# Mutating a minibinder against a phytoplasma DUF2963 protein

The target was a DUF2963 domain-containing protein from Strawberry lethal yellows phytoplasma, possibly one domain of a longer chain. Its binding site lay across β-strands rich in aromatic side chains and loops carrying several lysines.

Target sequence: MNYQKTFYYLDGKTKRFVVEYYPDGKLNKATWFHKDGKTINCIIEYNPKTGKKTKYTKYNPDGTVFNEIYYNPNGSIKTTKKILIIHKKTYPK

Starting binder, 84 residues: EIELISKNFKEADIYFIGPEDSEDGILEPIVLVRSKKELKEQIKKIKSLKKFKNKEVSFFGLKTGKVLYFKVTKDGKLKLLKIN

This is the structural model for those sequences.
Amino acid sequence: MNYQKTFYYLDGKTKRFVVEYYPDGKLNKATWFHKDGKTINCIIEYNPKTGKKTKYTKYNPDGTVFNEIYYNPNGSIKTTKKILIIHKKTYPK
Amino acid sequence: EIELISKNFKEADIYFIGPEDSEDGILEPIVLVRSKKELKEQIKKIKSLKKFKNKEVSFFGLKTGKVLYFKVTKDGKLKLLKIN
Repeated sequence: MNYQKTFYYLDGKTKRFVVEYYPDGKLNKATWFHKDGKTINCIIEYNPKTGKKTKYTKYNPDGTVFNEIYYNPNGSIKTTKKILIIHKKTYPK
Repeated sequence: EIELISKNFKEADIYFIGPEDSEDGILEPIVLVRSKKELKEQIKKIKSLKKFKNKEVSFFGLKTGKVLYFKVTKDGKLKLLKIN
């Protein structure tokens, strides 16, 4: 039903992001990968009517959610939900 | 740079995908650009923002599958690296 296209980093081999489309060709979401081509960096979700973002999810290297941003229909930020991993990300030293 | 990008994406849908890996990565790695005006606005933003200096910025034709890879120079220019 939905379909996907994969796009690559400059080397032409390492997966950079995968875009999923609705059957009519409108954007559903984009999954972005780190430079290893395996670890999910973030996921961006779109409103198919407007083409604007509805949600941004950033991931930690271990696959847990780092933060989420929700957007209003006009594309402005509605809400930011940060999942604090202070002892790990902000203060890893 | 605008002319090169516009030439390669002059189909009905022009898709601009900005750079990744910004803390304010709200730069939206995928932005639907349906007009030359919107393309110019995104390129101007990329050239002016300090956080993009020396970074790779790529334009992905979501309809065509074509990709243009650029690097933003220190003086705010787009240097073409590769066309896929």

All structures and binding outcomes here were computed by prediction, not measured. Each mutant was made from and compared with the best design so far, called the template. Target residues are labelled as such; all others belong to the binder.

At the start, F60, L62 and V67 gathered around target F7, while I17 and I30 rested on target W32. Y69, L81 and K82 met target L10.

## I26D and G61N

Loop residue I26 hydrogen-bonded through its backbone to target K53, and G61 in strand 3 grazed target F7. The mutant ranked higher and became the template. D26 held no stable contact and N61 still only grazed target F7, so the contacts did not explain the gain.

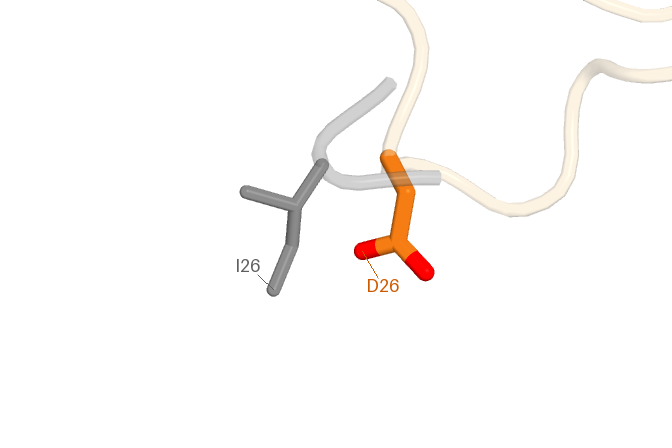
I26D, with the old binder overlaid on the new pose, the old side chain gray and the new orange; target residues, blue in close-ups, were too distant to draw. In every panel, a dashed line is a polar contact in that particular model; the text counts only contacts that most of the models share.

## D13K, L27G and F60K

F60 in strand 3 lay against target F7 and F17. In the loops, L27 touched target W32 and D13 had no regular partner. This combination scored far below the template, and the binder could not be placed reliably. Putting a charge on an aromatic patch was a plausible cause, though F60K was not tested alone.

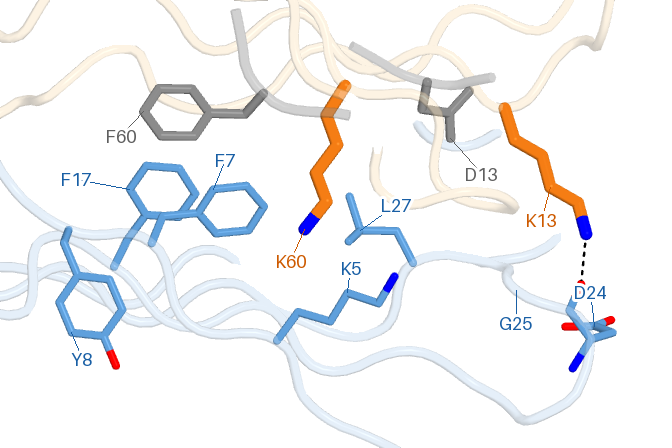
F60K and D13K, with target residues including F7, Y8 and F17.

## I17V, E56R and N61K

I17 in strand 1 contacted target R16 and W32, while E56 and N61 in strand 3 brushed target L10 and F7, respectively. The mutations were predicted to be deleterious. V17 touched target F17 and W32, R56 reached target L10, and K61 made no lasting contact. Y69 lost a hydrogen bond to the backbone of target Y9, perhaps outweighing gains elsewhere.

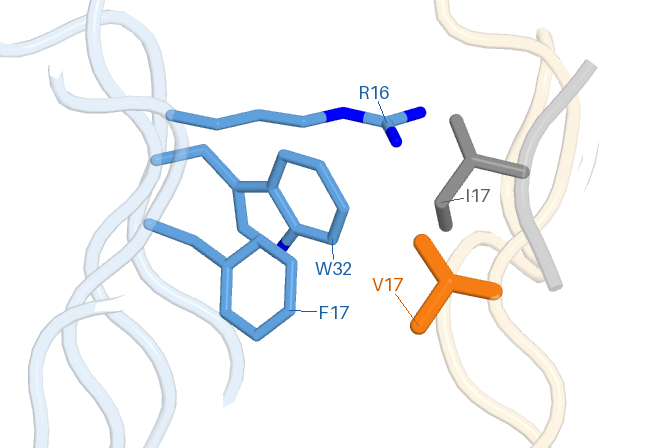
I17V beside target R16, F17 and W32.

## E20D, F60H and K82E

Loop residue E20 leaned on target Y9, and F60 on target F7 and F17. K82 in strand 5 touched target L10 and bonded to its backbone. The mutant ranked far lower, with no dependable pose. Histidine, smaller and more polar than phenylalanine, may have suited the aromatic patch poorly, but the other mutations also altered contact residues.

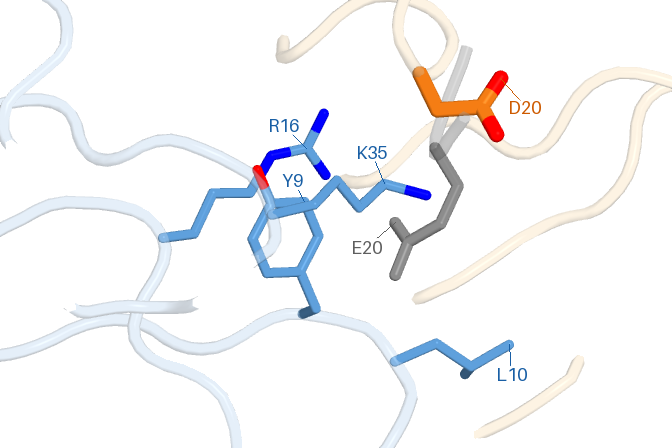
E20D overlaid on the earlier pose, with target Y9, L10, R16 and K35.

## L27G, Q42E and F60Y

L27 sat against target W32, Q42 in helix 2 had no stable contact, and F60 covered target F7 and F17. The mutant scored above the template and replaced it. Y60 kept both aromatic partners and hydrogen-bonded to target R16, and L32 gained target Y46; G27 and E42 had no steady partners. Tyrosine plausibly helped by adding a hydroxyl to the same ring. Since L27G was tolerated here, F60K became the likelier cause of their earlier joint decline.

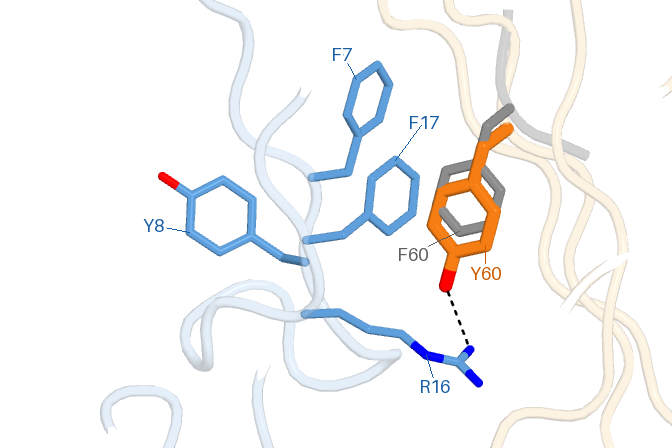
F60Y among target F7, Y8, R16 and F17.

## D26F, I30V and E56M

D26 skimmed target Y56 and K58, loop residue I30 rested on target W32, and E56 brushed target L10. Together the changes ranked lower. F26, V30 and M56 packed against target Y56, W32 and L10, respectively, but V67 lost target F7. The added hydrophobic contacts may have come at the expense of the existing fit.

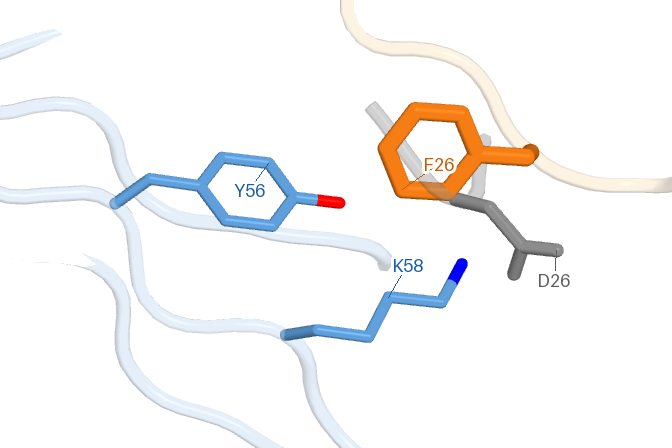
D26F near target Y56 and K58.

## G27I and F52T

Neither loop residue had a consistent target contact. The pair was predicted to be deleterious, although I27 reached target Y56 and T52 stayed uninvolved. A branched side chain may have restricted a loop shape that glycine allowed, or removing F52 may have disturbed the binder's own packing.

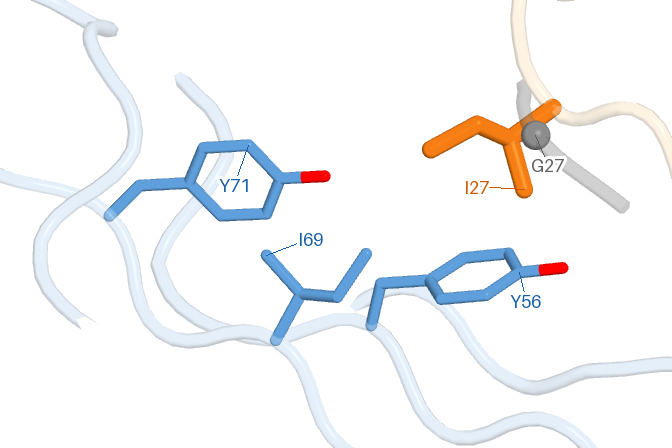
G27I with target Y56, I69 and Y71.

## S22T, P29S and K53R

Of these loop residues, only S22 touched the target, lightly, at target R16. The prediction was neutral, and the template was kept. None of the new residues held a contact, but the pose shifted, forming backbone hydrogen bonds from G18 to target R16 and from G27 and I30 to target K53. These bonds brought no apparent net benefit.

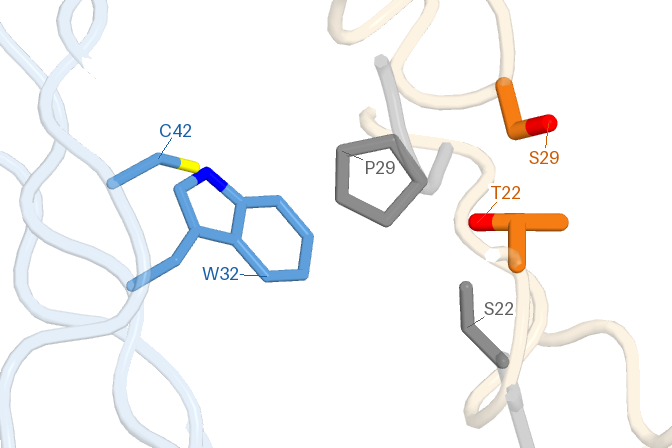
S22T and P29S with target W32 and C42.

## P29D and I83K

Neither P29, in a loop, nor I83, in strand 5, engaged the target steadily. The mutations were predicted to be beneficial and were carried forward. D29 and K83 also lacked stable contacts, but E23 now met target H34 and the backbone of target K35, while D24 hydrogen-bonded to target Y56. Removing proline's backbone constraint may have let the preceding acidic loop settle, although I83K could have contributed.

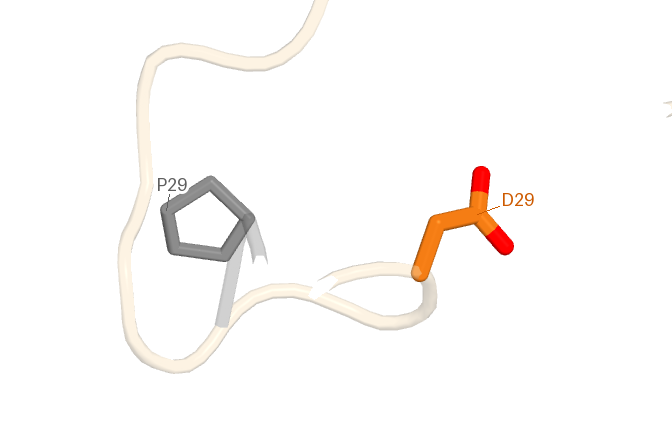
P29D, with the old binder overlaid on the new pose and no target residue near enough to draw.

## S22T and E23K

In the new template, the S22 backbone bonded to target R16, and its loop neighbor E23 engaged target H34, K35 and N41. The mutant ranked lower. In a shifted pose, T22 only grazed target K58, K23 had no partner, and E20 and D24 lost hydrogen bonds. Since S22T had appeared in a neutral mutant, albeit on another template, charge reversal beside target K35 seemed the likelier cause.

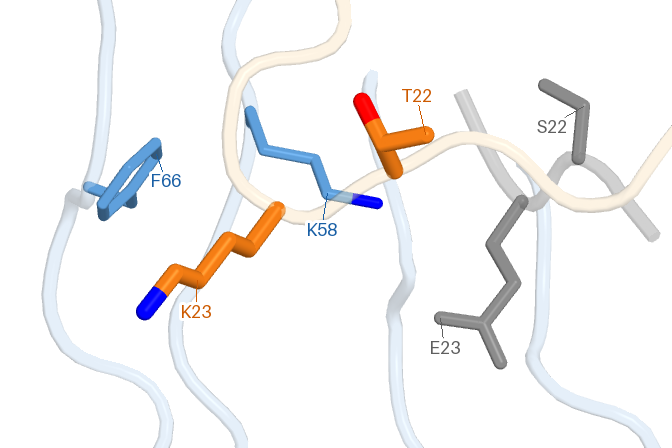
E23K and S22T with target K58 and F66, the old binder overlaid on the new pose.

## I14V and D24S

In the loops, I14 touched target L27, and D24 lay against target Y56 and hydrogen-bonded to it. Shortening both was predicted to be strongly deleterious. V14 lost its contact, S24 merely brushed target Y56 and K58, and E23 left target H34. The shorter side chains probably could not reach their partners, though their effects were not separated.

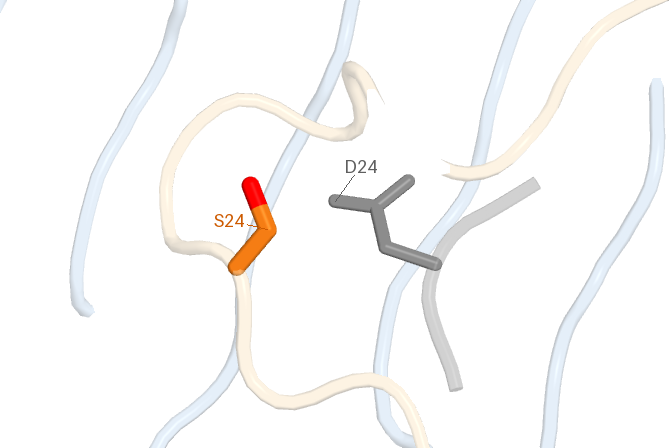
D24S, with the old binder overlaid on the new pose and no target residue within drawing distance.

## D21E, E23Q and R34Y

D21 had no steady partner, E23 held target H34, K35 and N41, and loop residue R34 bonded to the backbone of target G51. This mutant scored below the template. Y34 preserved that bond and E21 remained free, but the pose shifted: Q23 bonded to the backbone of target Y59, and E20 left target Y9 and L10. The negative charge at position 23 may have helped locate the loop.

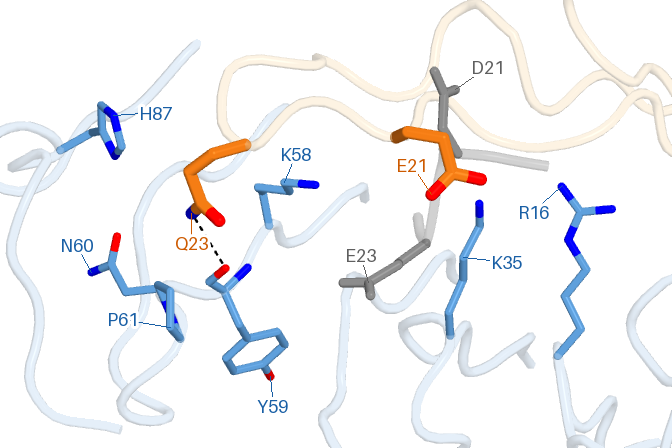
E23Q and D21E with target residues including R16, K35 and Y59, the old binder overlaid on the new pose.

## R34H, G65L and L81F

R34 contacted target G51, G65 in strand 4 grazed target F7, and L81 in strand 5 touched target L10. The result ranked lower. H34 and F81 kept those partners and L65 packed against target K5 and F7, but Y69 lost its bonds to the backbone of target Y8 and Y9. Extra bulk may have displaced it.

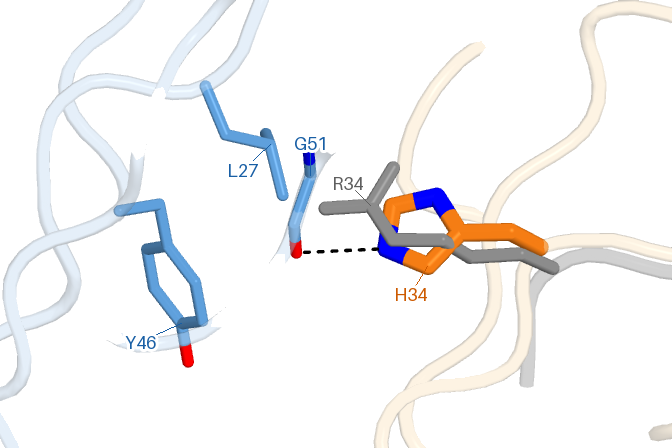
R34H near target L27, Y46 and G51.

## E20H and R34H

E20 formed a salt bridge with target R16 and contacted target Y9, L10 and K35; R34 met target G51. The pair was predicted to be deleterious. H34 again retained its contacts, whereas H20 held none, and S22 and E23 lost bonds too. This suggested that E20 helped anchor the loop.

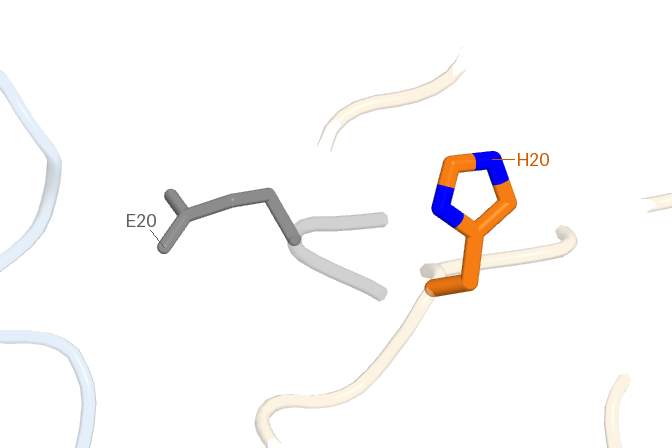
E20H, with the old binder overlaid on the new pose and no target residue close enough to show.

## F16Y and R34E

F16 in strand 1 nestled among target F17, A30 and W32, and R34 bonded to target G51. The mutant scored far below the template. The binder shifted, leaving Y16 without stable contact and E34 barely reaching target T50 and G51. That hydrophobic patch may not have accommodated a hydroxyl, though the charge reversal could also have mattered.

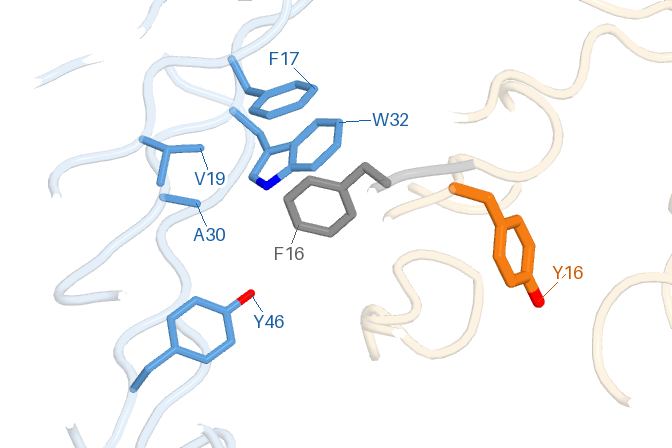
F16Y with target F17, V19, A30, W32 and Y46.

## G25D and E56R

Loop residue G25 lay lightly against target W32, C42 and I44, and E56 brushed target L10. These mutations ranked far lower. R56 made the same faint contact, while D25 formed a salt bridge with target R16, and S22 and E23 lost bonds to target R16 and H34. Aspartate probably fitted glycine's nonpolar surroundings poorly and rearranged the loop.

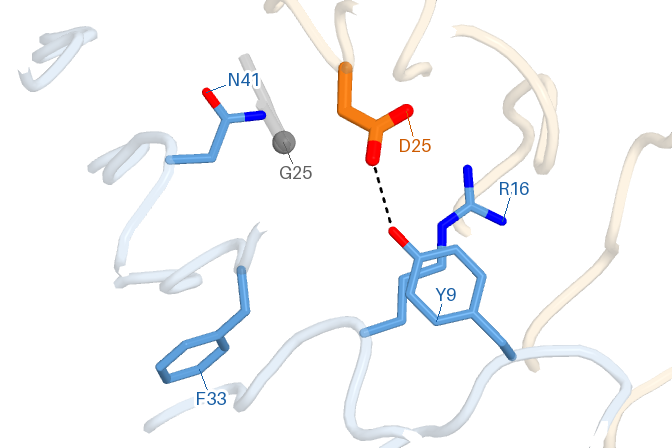
G25D with target Y9, R16, F33 and N41, the old binder overlaid on the new pose.

## F16W and D21S

F16 contacted target F17, A30 and W32, whereas D21 had no regular partner. The prediction was strongly deleterious. Neither new residue held a contact, and in the shifted pose Y15 took over target F17 and W32 while P19 and E20 lost bonds. Like tyrosine, tryptophan may have been too large for this position.

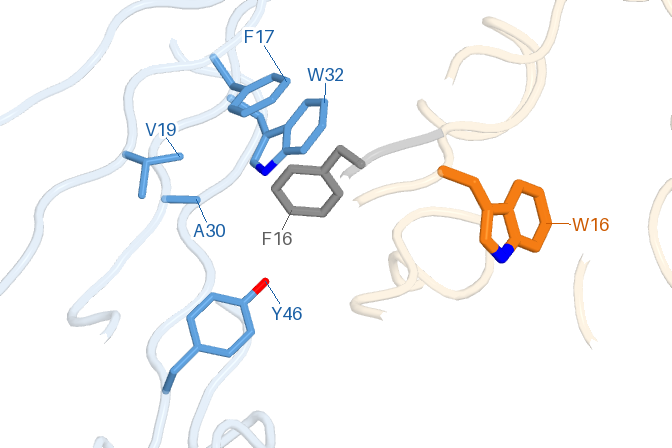
F16W with target F17, V19, A30, W32 and Y46.

## E23P, R34Q and Y60F

E23 engaged target H34, K35 and N41, and R34 held target G51. Y60 supplemented its aromatic packing with hydrogen bonds to target R16 and the backbone of target Y8. The mutant ranked far lower. F60 kept the aromatic packing without those bonds, P23 only grazed target N41, and Q34 skimmed target T50 and G51. Losing polar contacts at all three positions probably compounded the damage.

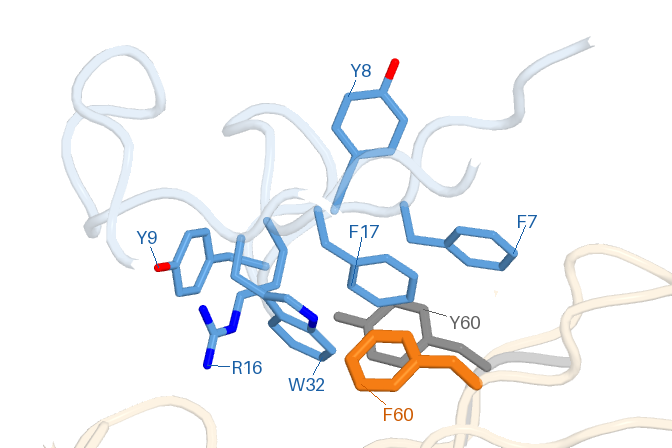
Y60F with target F7, Y8, Y9, R16, F17 and W32.

## The final design

The best design was the template produced by P29D and I83K, which also carried I26D, G61N, L27G, Q42E and F60Y. It ranked far higher than the start and had a confidently predicted interface. D26, at first without a partner, now formed a salt bridge with target K53 and a hydrogen bond to target Y71.

Final sequence: EIELISKNFKEADIYFIGPEDSEDGDGEDIVLVRSKKELKEEIKKIKSLKKFKNKEVSFYNLKTGKVLYFKVTKDGKLKLLKKN

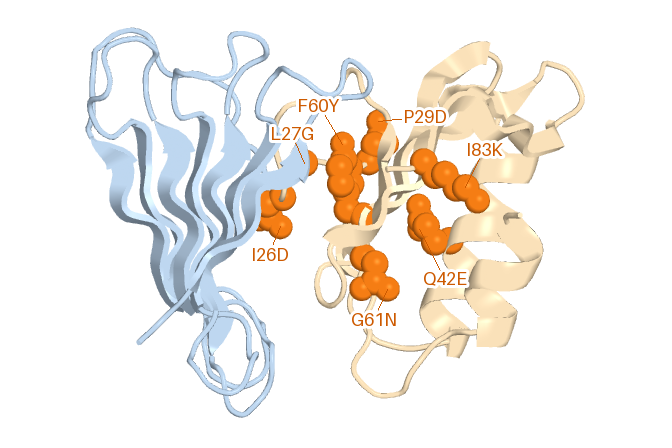
The final complex, with the target pale blue, the binder pale orange and side chains differing from the start as orange spheres.

## What this target wants from a binder

The predictions favored closely fitted aromatic rings at the center: phenylalanine at 16 against target F17, A30 and W32, and tyrosine at 60 against target F7 and F17, with hydrogen bonds to target Y8 and R16. Hydrophobic I14, I30, L32, L62 and V67 extended this surface, while Y69, L81 and K82 held the target's Y8–L10 stretch.

They also favored an acidic loop, with E20 at target R16, E23 at target H34 and K35, D24 at target Y56 and D26 at target K53. The preferred loop had glycines at 25 and 27 and no proline at 29. At 34, arginine, histidine and tyrosine all maintained contact with target G51.

Because mutations came in groups, individual preferences remained inferences. The predictions argued against larger rings at 16, lysine or histidine at 60, replacing the loop's contacting acids, and adding bulk that gained one contact while displacing established ones.